Designing a minibinder against a bacterial protein-tyrosine-phosphatase

The target is a bacterial protein-tyrosine-phosphatase.

Target sequence: MNYRVLLVCMGNICRSPTAEGVLRYFITINNLGDKVEVDSAGTHGYHVGEAPDSRTQRAASVRGYNLSQLRARKVARQDLDYFDLILAMDKSNLDNLQRMATPEQQKRLGLFMDYAKNFDDDEVPDPYYGLGHGFDLVLDMVEDASRGLIEEIKQKLGRS

Starting binder sequence: EEETLAFNFIDKNGNPLLMMELDKEEGEIELHLPLKGKKKIRMEITEENLKLGRELMKKQKPTKEGGVASVKQVITEKEVDKIVKEFTK

Folding the sequences together gives this model.
Amino acid sequence: MNYRVLLVCMGNICRSPTAEGVLRYFITINNLGDKVEVDSAGTHGYHVGEAPDSRTQRAASVRGYNLSQLRARKVARQDLDYFDLILAMDKSNLDNLQRMATPEQQKRLGLFMDYAKNFDDDEVPDPYYGLGHGFDLVLDMVEDASRGLIEEIKQKLGRS
Amino acid sequence: EEETLAFNFIDKNGNPLLMMELDKEEGEIELHLPLKGKKKIRMEITEENLKLGRELMKKQKPTKEGGVASVKQVITEKEVDKIVKEFTK
Repeated sequence: MNYRVLLVCMGNICRSPTAEGVLRYFITINNLGDKVEVDSAGTHGYHVGEAPDSRTQRAASVRGYNLSQLRARKVARQDLDYFDLILAMDKSNLDNLQRMATPEQQKRLGLFMDYAKNFDDDEVPDPYYGLGHGFDLVLDMVEDASRGLIEEIKQKLGRS
Repeated sequence: EEETLAFNFIDKNGNPLLMMELDKEEGEIELHLPLKGKKKIRMEITEENLKLGRELMKKQKPTKEGGVASVKQVITEKEVDKIVKEFTK
């Protein structure tokens, strides 16, 4: 695999596993599975070893994404060298990554929503403490940003 | 021992009351109080507060993975206040 992307939120049970599952789908349908690796992690270890939030899994499953095999992990310092692009779900996640990264490693960090085309938001809101429809909004945003990101990856790999 | 000690303190209904993480690599403790205005308190690890974190972890059966020891524990709001006070004194 030639290009490696890490998706990061706080606990790695809602936003970032959703982003991993959706981006993996787009990698697959674009025949990039041999060239692109995707993973997710959390800035904090509260949920290490847990499957994604059941509400997140239900919302994703309705759209055909199976997140059930994913398990939460905390970002390790090795990730900052291993991944070519590390994308935070919100500014708080990005701040946490920046504090642990060297100036050179910080060049690989960014916000996931910078790749969105149909949302002006620069953050994916945290649905964990909310009620109702926050999980569907996360999926809408994640799908949009993933479409934009896959186009950027194709350009970097010389494919269109 | 693990480089990160993580605590998810919940009420009897599963609502998070206090999330606490001691990160020895960064030398930092973070306390997050999601139901009290999502307040976050950061402080440096000291010999004293690391001992407190280790003692809390020893009384639990943590999940261990990737250098993280993590526990989820039912707690009362009064106990939350005691823990917060002890780590922030």

Every structure and binding outcome described here is a computational prediction, not a measurement.

Trial 1. Is Phe7→Tyr with Glu65→Val a favourable change to the binder?

Result: No, it is predicted to be highly unfavourable. In the starting design, Phe7 grazes target Tyr46 and Glu65 rests against target Val48. The variant cannot be placed reliably on the target, so neither substitution can be singled out. The starting design remains the incumbent, the best so far.

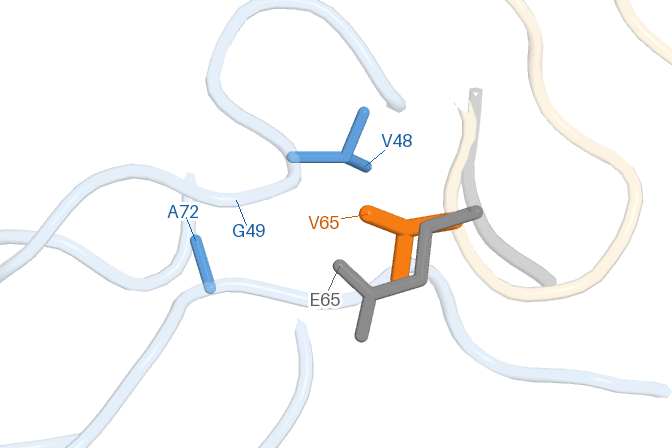
Glu65→Val near target Val48, Gly49 and Ala72, with the old side chain gray, the new one orange and target residues blue. In every panel, a dashed line is a polar contact in that particular model; some don't hold up in repeat predictions, and the text doesn't count them.

Trial 2. Will His32→Phe let the binder engage the target more strongly?

Result: Yes, stronger binding is predicted. His32 lies against target Met10, and Phe32 keeps that contact while also reaching target Tyr129, although binder Ala6 loses touch with target Tyr46. A nonpolar ring probably suits the methionine better than a polar imidazole does. This variant becomes the incumbent.

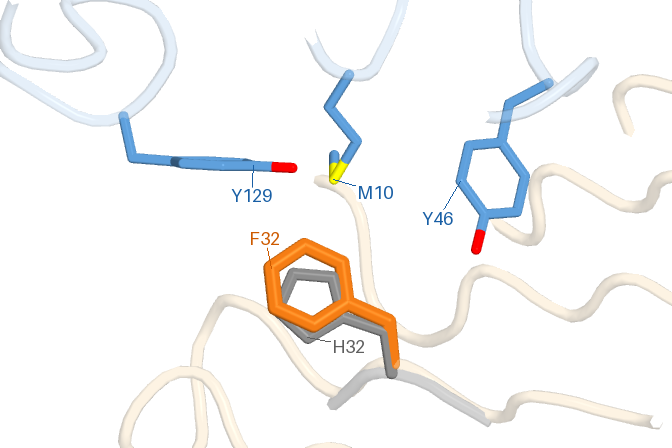
His32→Phe with target Met10, Tyr46 and Tyr129.

Trial 3. What verdict would you give Thr4→Ile with Met19→His?

Result: Unfavourable; predicted binding falls sharply. In the incumbent, Thr4 hydrogen-bonds to target Lys74, and Met19 nestles against target Tyr46 and His47. The variant yields no dependable model of the complex. Isoleucine lacks threonine's hydroxyl and histidine is more polar than methionine, so either could be responsible. Both are dropped.

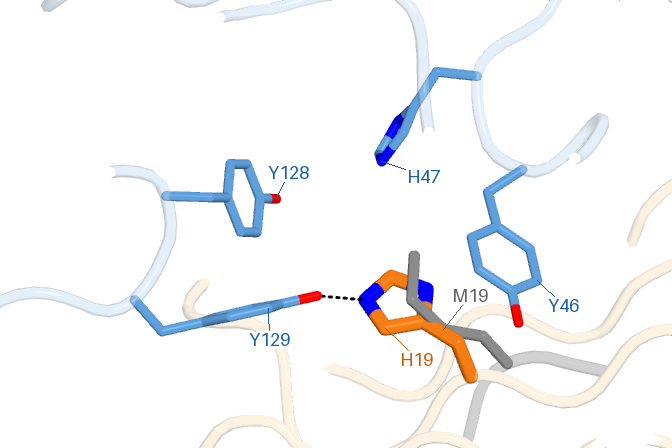
Met19→His with target Tyr46, His47, Tyr128 and Tyr129.

Trial 4. Would Val68→Ile with Lys72→Arg hurt the binder's grip?

Result: Yes, the modelled grip is much weaker. Ile68 keeps valine's contacts with target Val48 and Lys74 but loses Gly45. Arg72 gives up lysine's salt bridge to target Glu50 and finds no lasting partner, and the hydrogen bond from binder Thr4 to target Lys74 disappears. The larger side chains may fit poorly, though their effects cannot be separated. The incumbent stays.

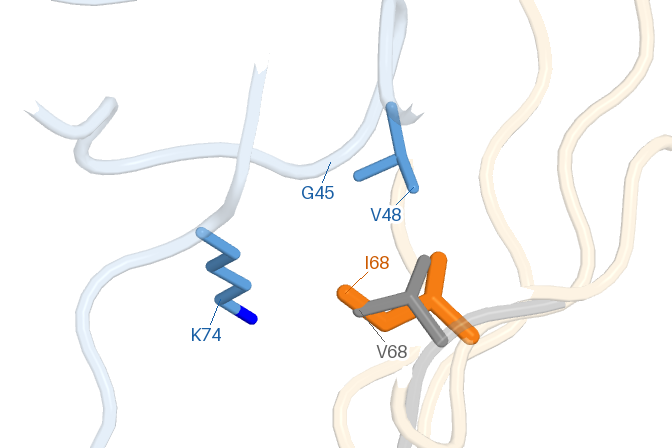
Val68→Ile with target Gly45, Val48 and Lys74.

Trial 5. Could you say whether Met19→Leu with Glu21→Tyr favours binding?

Result: It does not; the prediction is far worse. In the incumbent, Met19 touches target Tyr46 and His47. Glu21 lies against target His44 and Tyr46, hydrogen-bonds to the Gly45 backbone and forms a salt bridge with Lys74. The variant has no trustworthy bound arrangement. Losing such a well-connected carboxylate is a plausible cause, but leucine may contribute. Neither is kept.

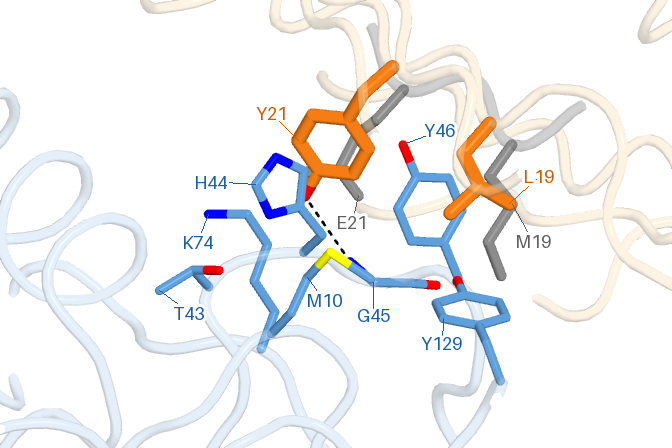
Glu21→Tyr and Met19→Leu with target residues including His44, Gly45, Tyr46 and Lys74.

Trial 6. Will Glu26→Asp make the binder hold the target more tightly?

Result: No, it is expected to hold about as tightly. From this binder loop, either acid forms a salt bridge with target Arg77, which may be why the shorter chain matters little. Binder Ala6 regains contact with target Tyr46, but the incumbent stands.

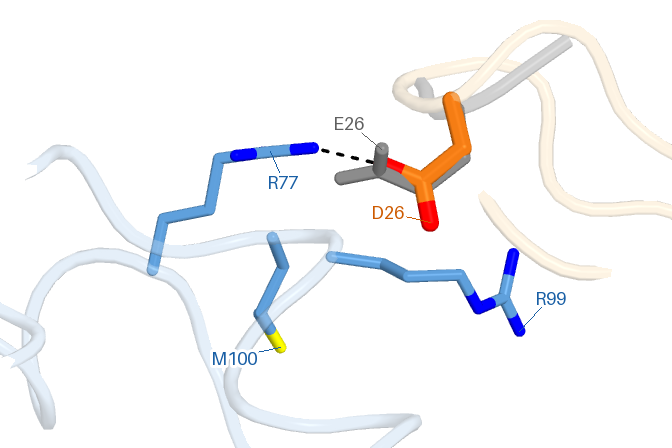
Glu26→Asp with target Arg77, Arg99 and Met100.

Trial 7. How would you judge Met19→Phe with Glu65→Val?

Result: Favourable; computed binding goes up, and both substitutions enter the incumbent. Phe19 retains methionine's contact with target Tyr46, though not His47 in this model. Val65 meets target Val48 as glutamate did, and binder Ala6 again touches Tyr46. Ring against ring and valine against valine are both reasonable matches, but neither earns sole credit. Val65 is tolerated here, which casts suspicion on Tyr7 in trial 1, although the surrounding sequence differs.

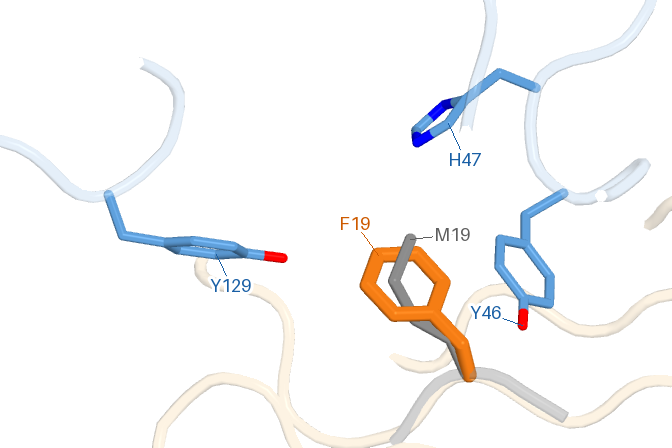
Met19→Phe with target Tyr46, His47 and Tyr129.

Trial 8. Would Phe32→Asp loosen the binder's hold?

Result: Yes, it is predicted to weaken binding. Phe32 sits against target Met10, which Asp32 hardly reaches, and binder Lys40 loses its hydrogen bond to target Ser92. A short, charged side chain is probably a poor partner for methionine. Phe32 stays.

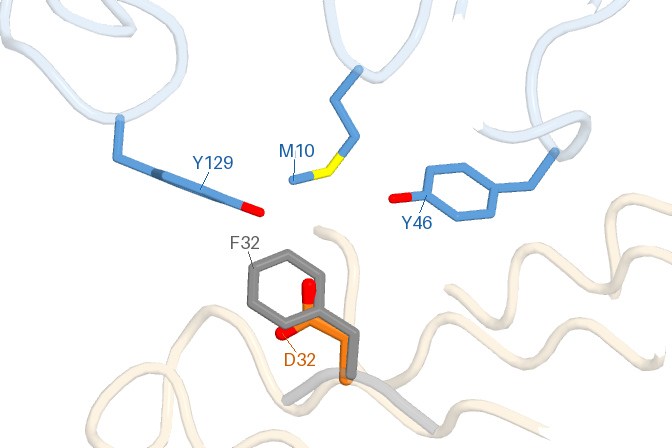
Phe32→Asp with target Met10, Tyr46 and Tyr129.

Trial 9. Is Glu26→Leu a helpful change for binding?

Result: Yes, the prediction is favourable. The salt bridge to target Arg77 gives way to glancing contacts with Arg77, Arg99 and Met100, and binder Pro16 parts from target Tyr128. These contacts do not explain the gain. Perhaps removing a charge eases repulsion among the binder's nearby Asp23, Glu25 and Glu28. Leu26 joins the incumbent.

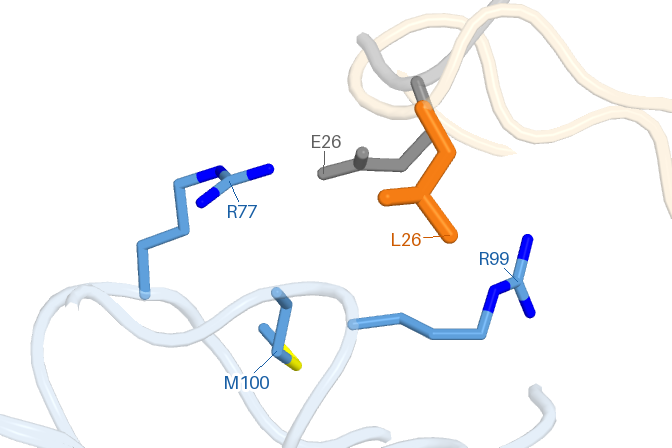
Glu26→Leu with target Arg77, Arg99 and Met100.

Trial 10. Will Glu28→Leu strengthen the binder's engagement with the target?

Result: No, modelled binding is about as strong. Glu28 forms a salt bridge with target Arg99, whereas Leu28 makes no consistent contact with the target. That bridge seems to add little overall. The incumbent keeps Glu28.

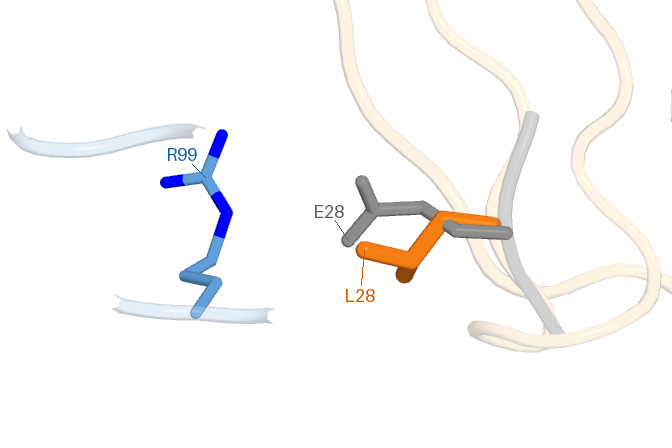
Glu28→Leu with target Arg99.

Trial 11. What is your verdict on Phe32→Leu?

Result: Neutral; predicted binding is flat. Leucine leans on target Met10 as phenylalanine does, and binder Pro16 regains target Tyr128. This suggests that position 32 needs nonpolar bulk more than an aromatic ring. The incumbent is unchanged.

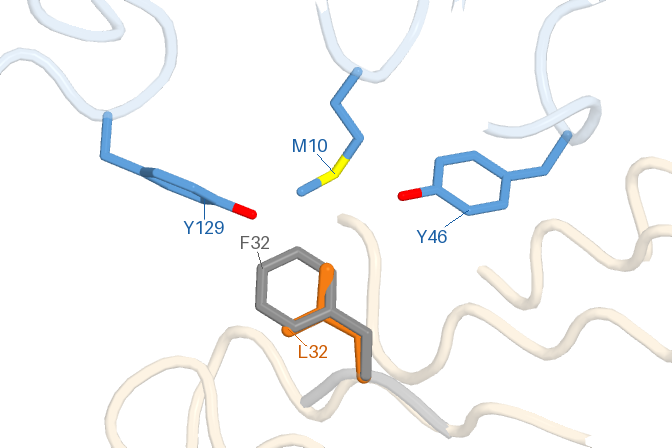
Phe32→Leu with target Met10, Tyr46 and Tyr129.

Trial 12. Would Pro34→Asp with Lys72→Arg hurt the binder's grip?

Result: Yes, weaker binding is expected. Pro34 rests on target Tyr129, but Asp34 has no stable target partner. Arg72 this time preserves the salt bridge to target Glu50. New contacts from binder Pro16, Phe32 and Leu35 to target Tyr128, His44 and Tyr129, respectively, do not compensate. Losing proline may be the cause, but the pair does not isolate it. Both are discarded.

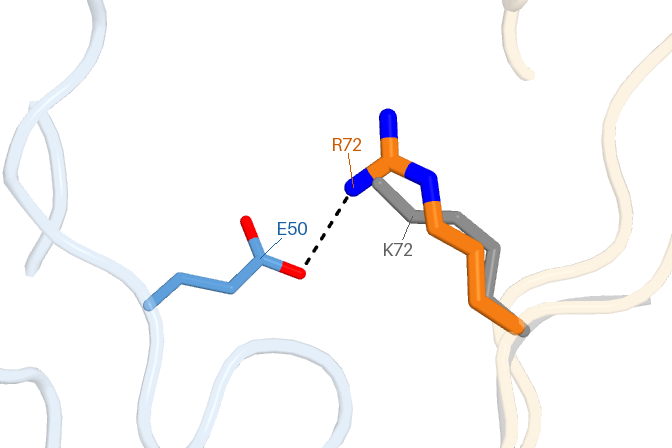
Lys72→Arg with target Glu50.

Trial 13. Could you say whether Leu26→Asp is a favourable change?

Result: It is predicted to be unfavourable. Aspartate trades leucine's faint contacts for a salt bridge to target Arg77, and binder Pro16 regains target Tyr128, so the contacts alone do not account for the loss. Both acids now trail leucine here, perhaps because the bridge does not repay the cost of shedding water and sitting among other acids. Leu26 stays.

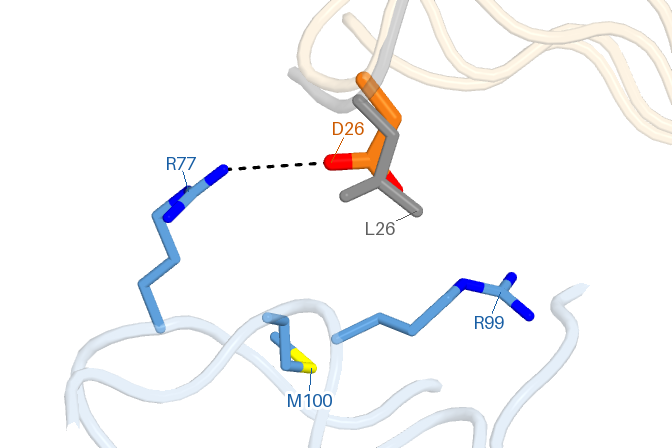
Leu26→Asp with target Arg77, Arg99 and Met100.

Trial 14. Will Pro34→Phe let the binder engage more strongly?

Result: No, less strongly, according to the prediction. Phenylalanine contacts target Tyr129 as proline does, and binder Arg42 now presses against target Arg99. Those like charges may be costly, or the binder loop may depend on proline's rigidity. The incumbent holds.

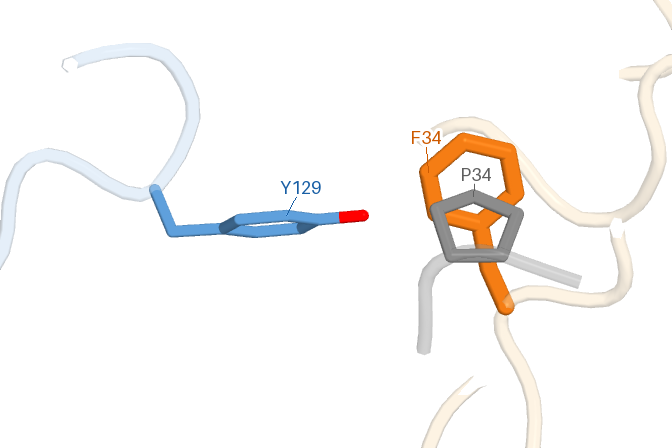
Pro34→Phe with target Tyr129.

Trial 15. What verdict does Phe19→Ile deserve?

Result: Unfavourable; computed binding goes down. In this incumbent, Phe19 lies against target Tyr46 and His47. Ile19 keeps Tyr46 but exchanges His47 for Met10, while binder Asn8 and Pro16 pick up target Tyr46 and Tyr128, respectively. A flat ring probably fits this aromatic patch better than a branched chain. Phe19 is retained.

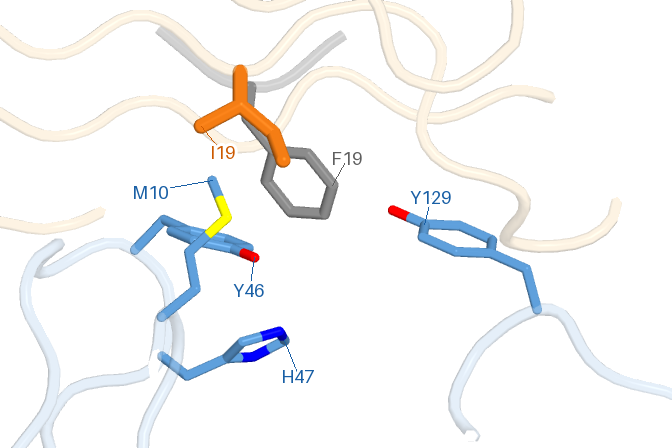
Phe19→Ile with target Met10, Tyr46, His47 and Tyr129.

Trial 16. Would Pro34→Lys weaken the binder's hold?

Result: Yes, the modelled hold is weaker. Lysine keeps proline's contact with target Tyr129 and even adds a hydrogen bond to it, while binder Arg42 again meets target Arg99. Every variant lacking Pro34 fares worse, suggesting that loop shape matters more than added contacts. The incumbent remains.

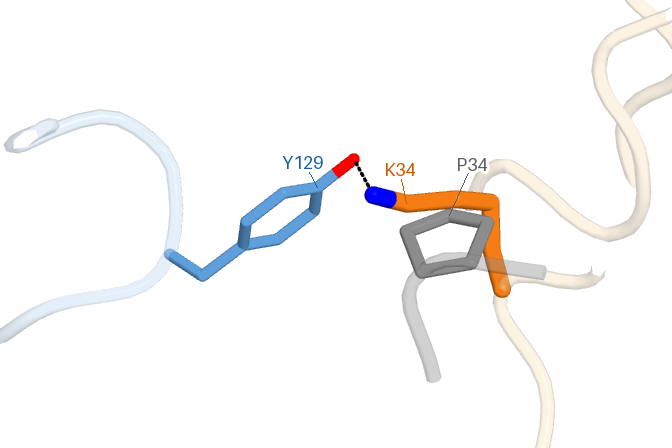
Pro34→Lys with target Tyr129.

The best design overall comes from trial 9 and carries Met19→Phe, Glu26→Leu, His32→Phe and Glu65→Val. It is predicted to bind far better than the starting design, and its interface is modelled with confidence.

Final binder sequence: EEETLAFNFIDKNGNPLLFMELDKELGEIELFLPLKGKKKIRMEITEENLKLGRELMKKQKPTKVGGVASVKQVITEKEVDKIVKEFTK

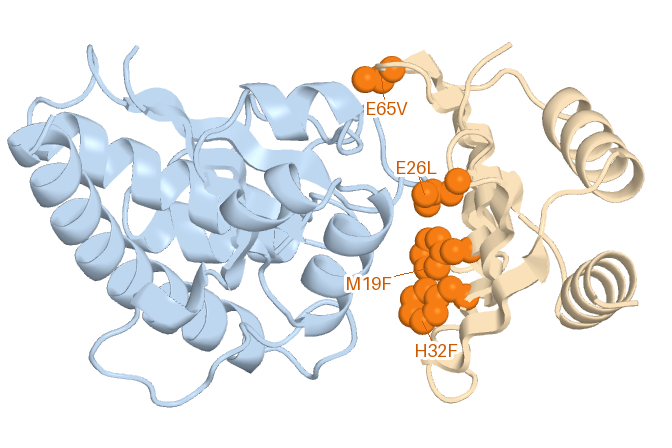
The final complex, with the target pale blue, the binder pale orange and side chains that differ from the start as orange spheres.

Against this target, the predictions favour nonpolar binder side chains at a few key positions: phenylalanine at 19 against target Tyr46 and His47, phenylalanine or leucine at 32 against target Met10, and proline at 34 against target Tyr129. At 26 they prefer leucine to an acid, despite nearby target arginines. Valines at 65 and 68 cover target Val48, though neither is tested alone.

The favoured design also keeps its polar links: binder Thr4, Glu21 and Asp23 to target Lys74, Glu25 to target Arg77, Glu30 to target His44, Ser70 to the target backbone at Gly45 and Tyr46, and Lys72 to target Glu50. Their individual worth is unresolved, but every paired substitution involving Thr4, Glu21 or Lys72 lowers predicted binding. The predictions argue against aspartate at 32, isoleucine at 19 and replacing Pro34, and against assuming that an extra salt bridge or hydrogen bond makes a better binder.